A histidine, the first of two neighbours in a loop of 6-carboxy-5,6,7,8-tetrahydropterin synthase, marked the site on this target to which a 118-residue nanobody was fitted. All structures and binding effects were predicted by computation, and none was measured.

Target sequence: MSTTKSGVYELVQTVRFESARRLPRTPPSHPCHNVYGLAFYLDIHVEGRLDPATGWVFDFAEIDRAMKPLRDRIDHHYLNDIEGLDNPTSEVLVTWIWDHLKPALPGLTQLILKENDVSRVIYRG

Starting nanobody: QVQLVESGGGLVQPGGSLRLSCVASGFTFSESYMNWFRQAPGKEREFVAGVRPETGSTYYADSVKGRFTVSRDDAKNTVYLQMNSLKPEDTGVYYCKRDDPETGDSLWGQGTQVTVSS

Modelled complex:
């Protein structure tokens, strides 16, 4: 049986959440040393091939369902009291999300976490 | 003169409600993060709830989410904490804290005592 190396699709779903945090390892005079709130945009990348029965790779609703328990835990919450997020830089946060999300989404290939319009963290596991 | 004055604390039975106020003066309130912390005897101050400037988005400690509501009224330079379904573990001194997001300057109020006891 011959397979063609092509036809791999990447689905991207963006989820928004807002959290409060502090970055305790910054100097006391640094603004982030105190508690502040911010919005995060998370791009969730899932890779796969078309399912011939449906004509899609993966139902986007499954990405939302997999993310919902994590979002319920972090959205409008204070991150620093969550196990594993006592120093919740974007790098720590995106890794924490990956570790909890990957088991529910085996096709997960990439997370992109944005705190603003100009910078982002990309994590691929 | 820069100050934060908390009020509204008191003695309340379990299941009861209290509304705390924090009136601010001497700084640009509308541009400040306003947070509530509490401290039980023998414990460190812990975050309770906060409200950001501009959008008014709110954030809660897991232990109080669904029971407490933080809000701000920029016209009155006041931040509020509505506390419902109070439990004995909510007992402590509640502090209002102002944080300037640009300078990192912070200011604590004097605190107001909340006691939840039968």
């Amino acid at each position: 049986m011959s397979t063609t190396k092509s036809g791999v699709y990447e689905l991207v779903q963006t989820v928004r959440f807002e959290s409060a945090r502090r970055l305790p390892r910054t100097p006391p005079s640094h603004p982030c040393h105190n508690v502040y709130g911010l919005a995060f945009y998370l791009d969730i990348h899932v890779e796969g091939r078309l399912d011939p029965a449906t004509g899609w790779v993966f139902d986007f609703a499954e990405i939302d369902r997999a993310m919902k328990p994590l979002r319920d835990r972090i959205d409008h919450h204070y991150l620093n009291d969550i196990e594993g997020l006592d120093n919740p830089t974007s790098e720590v946060l995106v890794t924490w999300i990956w570790d909890h999300l990957k088991p529910a989404l085996p096709g997960l290939t990439q997370l992109i976490l944005k705190e603003n319009d100009v910078s982002r963290v990309i994590y691929r596991g | 003169q820069v100050q934060l004055v908390e009020s509204g604390g008191g003695l309340v039975q379990p299941g009861g409600s209290l509304r705390l106020s924090c009136v601010a003066s001497g700084f640009t309130f509308s541009e400040s993060y306003m947070n509530w912390f509490r401290q039980a005897p023998g414990k460190e101050r812990e975050f309770v709830a906060g409200v950001r400037p501009e959008t008014g988005s709110t954030y809660y400690a897991d232990s109080v989410k669904g029971r407490f509501t933080v809000s701000r009224d920029d016209a009155k330079n006041t931040v509020y904490l509505q506390m419902n379904s109070l439990k004995p573990e909510d007992t402590g001194v509640y502090y209002c804290k102002r944080d300037d997001p640009e300078t990192g300057d912070s200011l604590w109020g004097q605190g107001t005592q909340v006691t939840v006891s039968s």

Residues were numbered sequentially along each chain, without an antibody numbering scheme. That histidine, His76, belonged to the target's Asp75–Tyr78 loop, which met the binder's CDR2 and framework. Target strand residues Glu18–Ala20 and Tyr36–Gly37 faced CDR1 and CDR2, while the target's Pro31 and Asn34 lay near CDR3. Every replacement was made in the binder, starting from the best design so far.

## Step 1: T58E+S106A

Scoring of T58E+S106A placed its predicted binding far below that of the starting design. The binder's Thr58, in CDR2, had formed a backbone hydrogen bond to target His76, and Ser106, in CDR3, had only grazed target Asn34. The variant could not be placed reliably. Glutamate retains the backbone groups, so any harm at 58 presumably came from its charge or shape, but the two replacements were not separated.

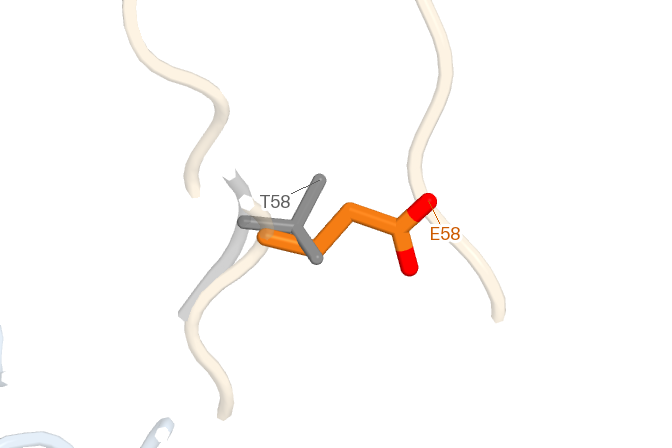
T58E, with no target residue close enough to draw; close-ups show the old side chain in gray, the new in orange and target residues in blue. Throughout, dashed lines are the polar contacts of just the one model drawn; the text goes by what most predictions agree on, which may be fewer bonds.

## Step 2: S57R

Once S57R was introduced, the nanobody became a much weaker predicted binder. Ser57 in CDR2 had hydrogen-bonded to target Glu18. Arginine could in principle pair with that carboxylate, yet no dependable pose emerged, suggesting that the long side chain did not fit where a small hydroxyl had.

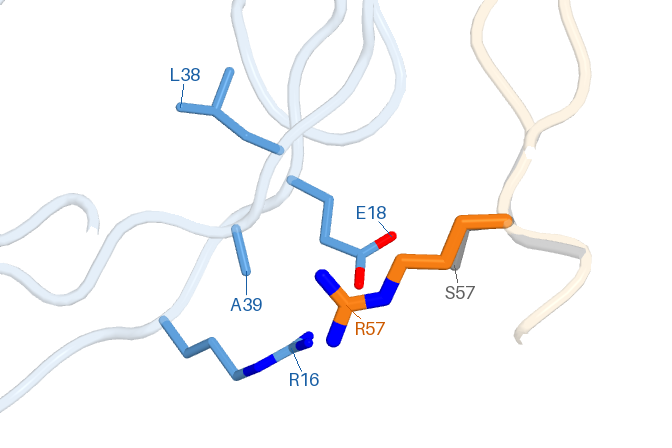
S57R laid onto the earlier design's pose, with target Arg16, Glu18, Leu38 and Ala39.

## Step 3: P101V+G104L

In silico, the affinity of P101V+G104L declined sharply. In CDR3, Pro101 had brushed target Pro31, and the Gly104 backbone had hydrogen-bonded to target Asn34. The variant's position on the target was uncertain. Proline and glycine both shape loops, so either replacement may have distorted CDR3.

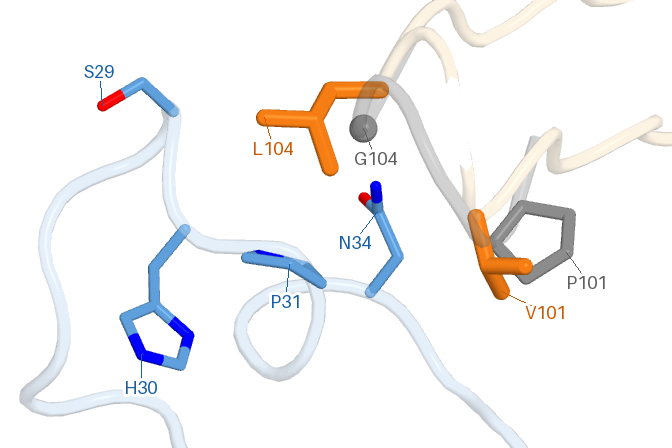
P101V+G104L, with target Ser29, His30, Pro31 and Asn34.

## Step 4: Y59K

The computed verdict on Y59K was greatly reduced binding. Tyr59 in CDR2 had rested against target Glu18, Ser19, Ala20, Gly37 and His76, bridging the strands and the histidine loop. With lysine, no convincing complex was found. A flexible, charged chain was probably a poor substitute for a flat ring on this surface.

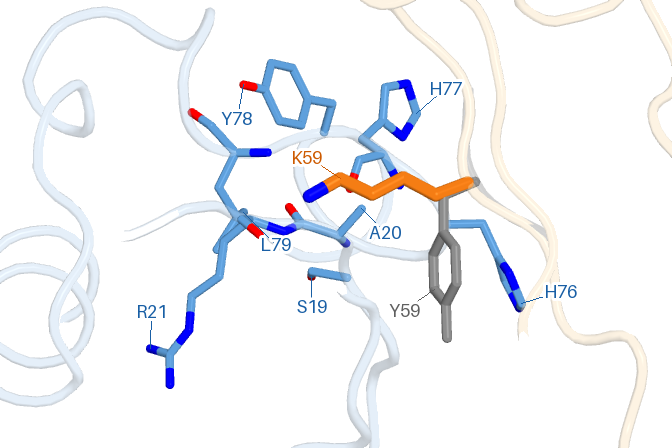
Y59K laid onto the earlier design's pose, with target Ser19, Ala20, Arg21 and His76 to Leu79.

## Step 5: T55G

Scoring put T55G below the best design so far in predicted binding. Thr55 in CDR2 had made no persistent target contact, and the glycine variant had no reliable pose. Contacts did not explain the loss, although glycine may have loosened the loop.

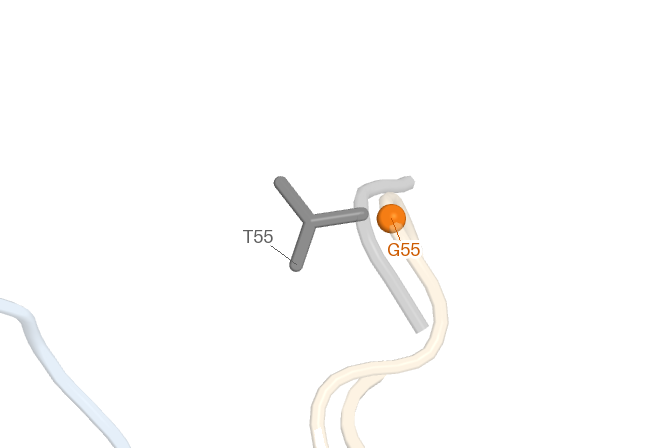
T55G, with no target residue near enough to be drawn.

## Step 6: R52W

With R52W in place, the binder was expected to be far weaker. Arg52 in CDR2 had donated a hydrogen bond to the backbone of target Gly37. The tryptophan variant could not be docked with confidence, possibly because a broad, rigid ring could not approach the strand in the same way.

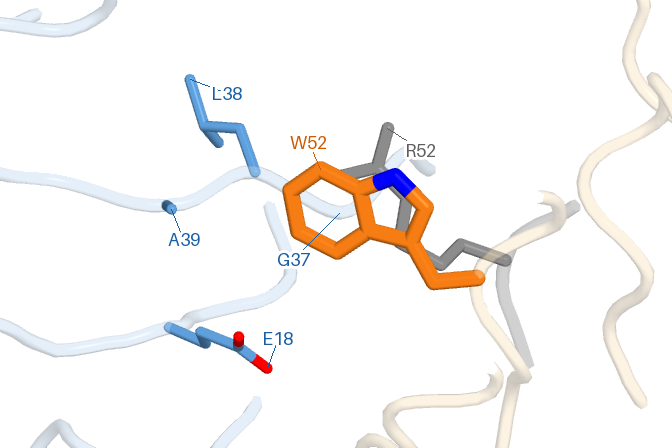
R52W, with target Glu18, Gly37, Leu38 and Ala39.

## Step 7: Y33S+R52T

The modelled affinity of Y33S+R52T fell steeply. The binder's Tyr33, in CDR1, had lain against target Tyr36, and both it and Arg52 had hydrogen-bonded to the target's Gly37 backbone. No trustworthy pose remained. The shorter side chains may have failed to reach the strand, though their separate effects were unknown.

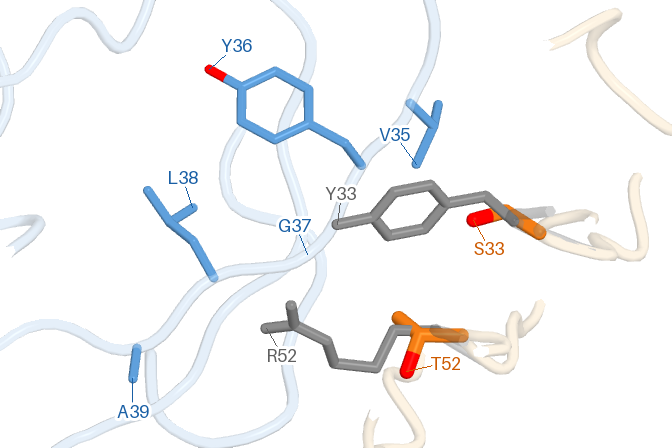
Y33S+R52T, with target Val35 to Ala39.

## Step 8: T103L

The verdict on T103L was reduced predicted binding. Thr103 in CDR3 had lightly touched target Ser29 and Pro31, whereas leucine made no lasting contact. The binder's Pro101 settled against Pro31, but this gain evidently did not compensate. The larger nonpolar side chain appeared to find nothing to cover.

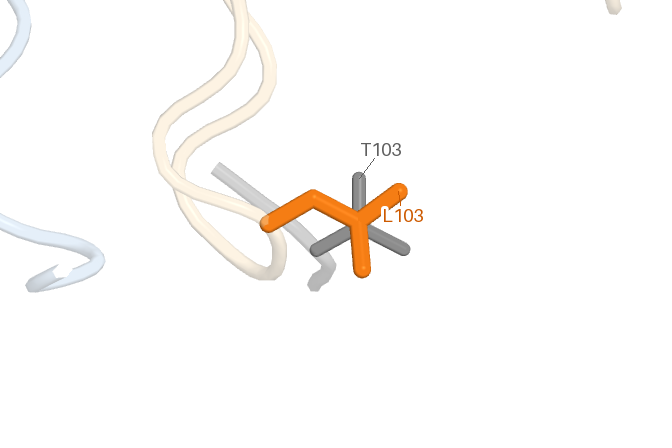
T103L, with no target residue within drawing range.

## Step 9: E102L+S106T

Scoring placed E102L+S106T below the best design so far in expected binding. In CDR3, residue 102 skimmed target Pro31 and residue 106 skimmed target Asn34, both before and after replacement. These contacts did not account for the decline or show which replacement caused it.

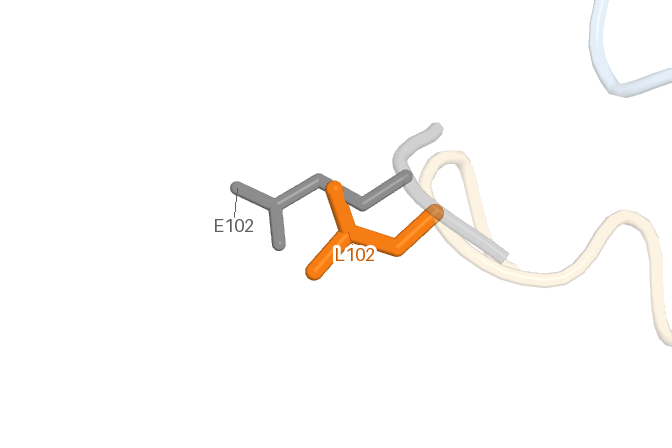
E102L, with no target residue close enough to appear.

## Step 10: E102D

Once E102D was introduced, predicted binding became much weaker. Glu102 had made only marginal contact with target Pro31, and the aspartate variant had no dependable pose. Holding the negative charge closer to the backbone may have disturbed CDR3, but so faint a contact could not explain the size of the loss.

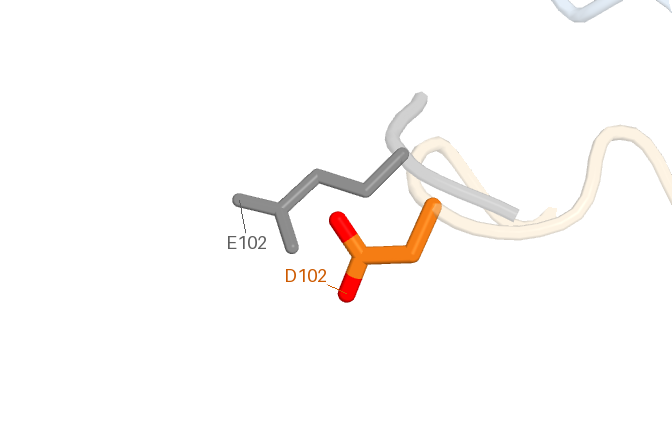
E102D, with no target residue near enough to show.

## Step 11: E102I

In silico, the affinity of E102I improved, and the variant became the best design so far. Isoleucine only grazed target Pro31, as glutamate had, so no new contact explained the gain. An uncharged side chain may have suited the nonpolar proline ring. Since leucine had brought no benefit alongside S106T, isoleucine's branching near the backbone may also have mattered.

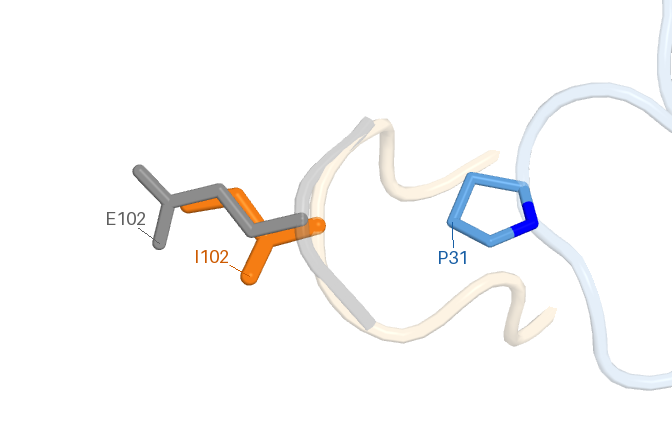
E102I, with target Pro31.

## Step 12: Y59F

The computed verdict on Y59F was improved binding, and it was carried forward with Ile102. In the preceding design, Tyr59 had hydrogen-bonded to target Glu18. Phenylalanine gave up that bond but kept the ring against Glu18, Ser19, Ala20, Gly37 and His76. The binder's Arg52 also lost its bond to the Gly37 backbone. A gain despite these losses suggested that the ring was what counted, and that the hydroxyl may have cost more to bury than its bond returned.

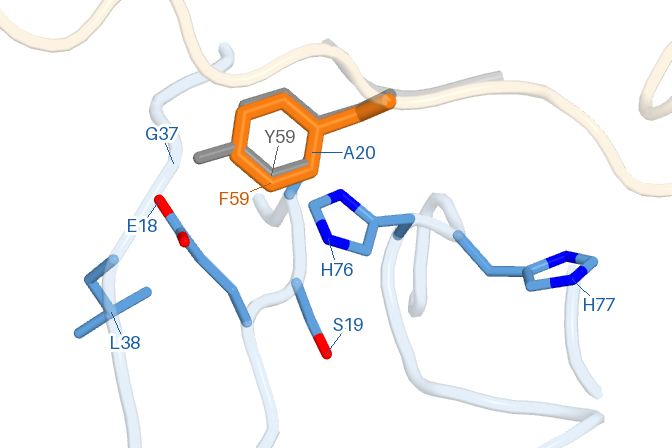
Y59F, with target Glu18, Ser19, Ala20, Gly37, Leu38, His76 and His77.

## Step 13: S57D

Scoring placed the predicted binding of S57D far below the best design so far. Ser57 had still been hydrogen-bonded to target Glu18, and the aspartate variant could not be positioned reliably. Two adjacent carboxylates would probably repel each other. Together with S57R, this pointed to a need for a small, neutral hydrogen-bond donor.

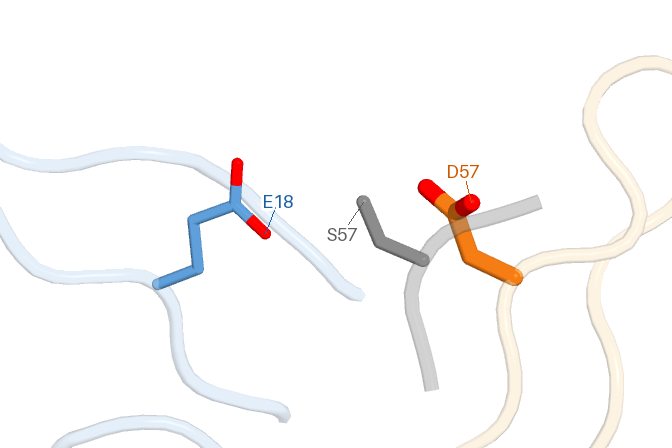
S57D, with target Glu18.

## Step 14: F59Y+I102L

With F59Y+I102L introduced, the nanobody became a far weaker binder in the model. Tyr59 covered the same target residues as phenylalanine, and Leu102 brushed target Pro31 as isoleucine had. The contacts therefore offered no explanation. The result agreed with the earlier preferences for Phe59 and Ile102, but the loss could not be divided between them.

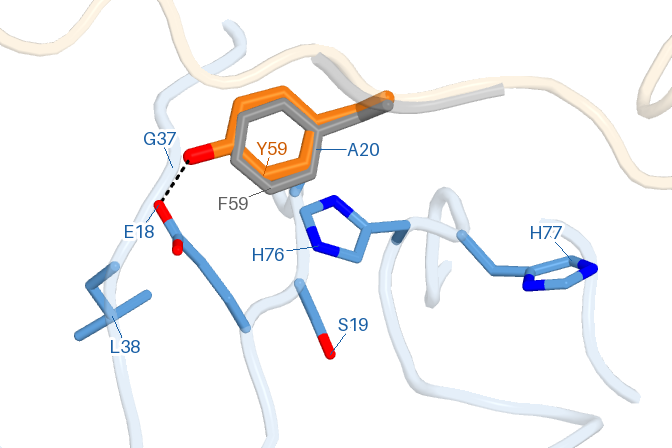
F59Y, with target Glu18, Ser19, Ala20, Gly37, Leu38, His76 and His77.

## Step 15: Y33F+S106E

The computed affinity of Y33F+S106E declined relative to the best design so far. Phe33 lay against target Val35 and Tyr36 but lacked the hydrogen bond that Tyr33 had made to the Gly37 backbone. Glu106 lost serine's slight contact with target Asn34, and the binder's Lys97 no longer bonded to that residue. Either lost hydrogen bond could have contributed.

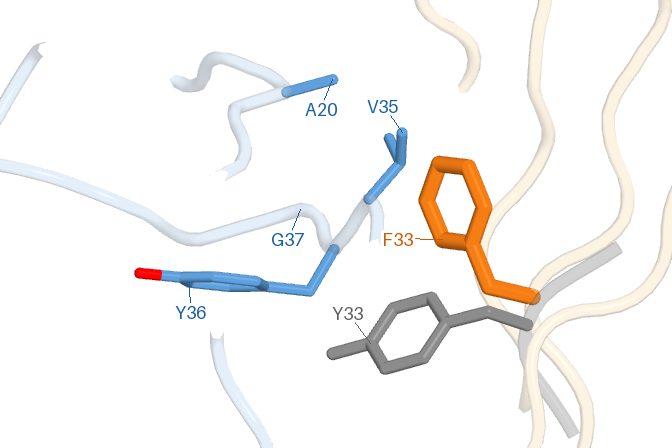
Y33F, with target Ala20, Val35, Tyr36 and Gly37.

## Step 16: R52N+T55S

The verdict on R52N+T55S was improved predicted binding, and both replacements were kept. Arg52 had by then formed a salt bridge with target Glu18. Asn52 instead sat against target Gly37 and hydrogen-bonded to its backbone, while Ser55 lost threonine's faint contact with Glu18. Elsewhere in the binder, Asp99 gained a hydrogen bond to target Asn34, and Tyr33 lost its bond to Gly37. A compact amide plausibly suited the exposed strand backbone, but neither replacement was tested alone.

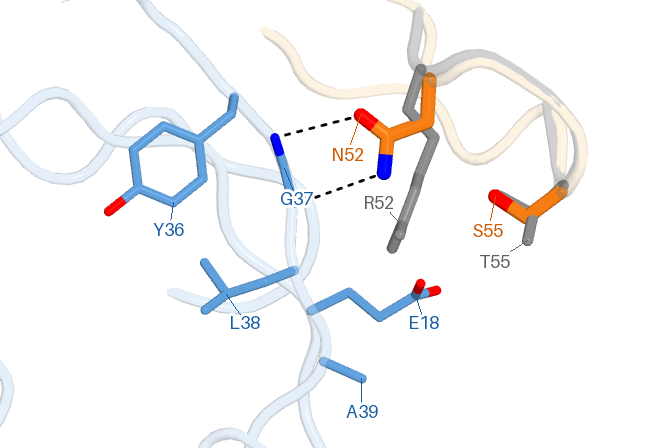
R52N+T55S, with target Glu18 and Tyr36 to Ala39.

## Step 17: Y33R+F59Y

Scoring put Y33R+F59Y far below the best design so far in predicted binding. Arg33 still leaned on target Tyr36, and Tyr59 met the same target residues as Phe59, so the contacts did not explain the drop. Trading an aromatic ring for a flexible cation at 33 and restoring the hydroxyl at 59 were both possible causes.

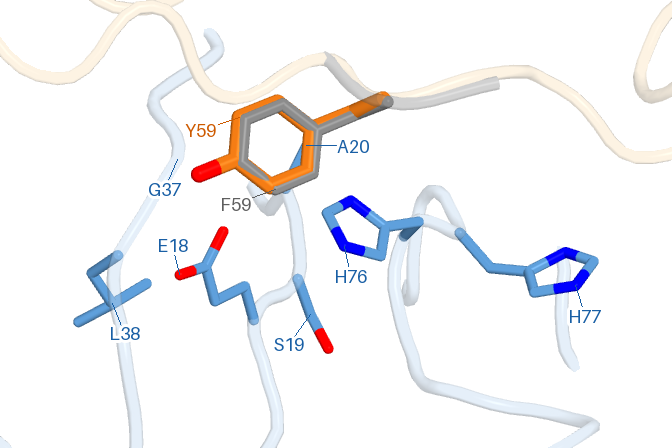
F59Y, with target Glu18, Ser19, Ala20, Gly37, Leu38, His76 and His77.

## The best design and what the target favored

The best design overall came from step 16 and carried R52N+T55S+Y59F+E102I. It was predicted to bind far better than the starting nanobody, and its interface was modelled with confidence.

Final sequence: QVQLVESGGGLVQPGGSLRLSCVASGFTFSESYMNWFRQAPGKEREFVAGVNPESGSTFYADSVKGRFTVSRDDAKNTVYLQMNSLKPEDTGVYYCKRDDPITGDSLWGQGTQVTVSS

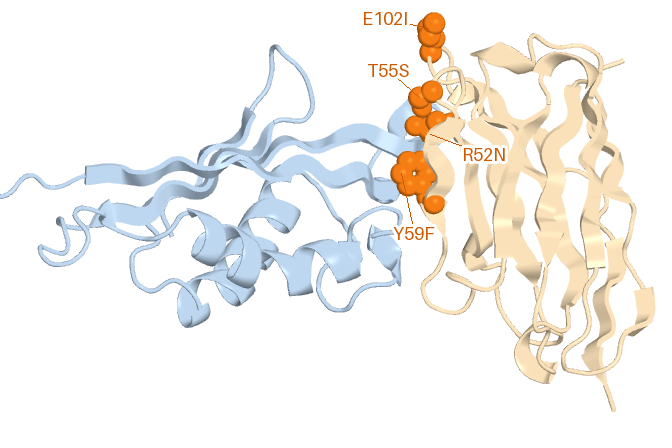
The final complex, with the target in pale blue, the binder in pale orange and side chains that differ from the start as orange spheres.

At the centre of the interface, the predictions favored an aromatic ring at binder position 59, with phenylalanine preferred to tyrosine, spanning the target's strands and His76. Beside it they favored a small, neutral donor, Ser57, for target Glu18. Asn52, accompanied by Ser55, bonded to the target's Gly37 backbone, and Tyr33 lay against target Tyr36.

The target's histidine loop was held by backbone hydrogen bonds from binder Thr58 and Tyr60, and by polar contacts from Asp62 and Lys65. Target Val35 was covered by binder Asn35, Phe37 and Phe47, the last also meeting Tyr78. Target Asn34 hydrogen-bonded with Lys97, Asp99 and the Gly104 backbone. Most of these binder positions were never varied, so their importance was inferred from the modelled structure. At the edge, near target Pro31, isoleucine was the favored residue at 102.

The predictions disfavored arginine or aspartate at 57, lysine at 59, tryptophan at 52, glycine at 55, aspartate at 102 and leucine at 103. Replacements at 33, 58, 101, 104 and 106 were tried only in pairs, all predicted to weaken binding, which gave tentative support for leaving those positions unchanged.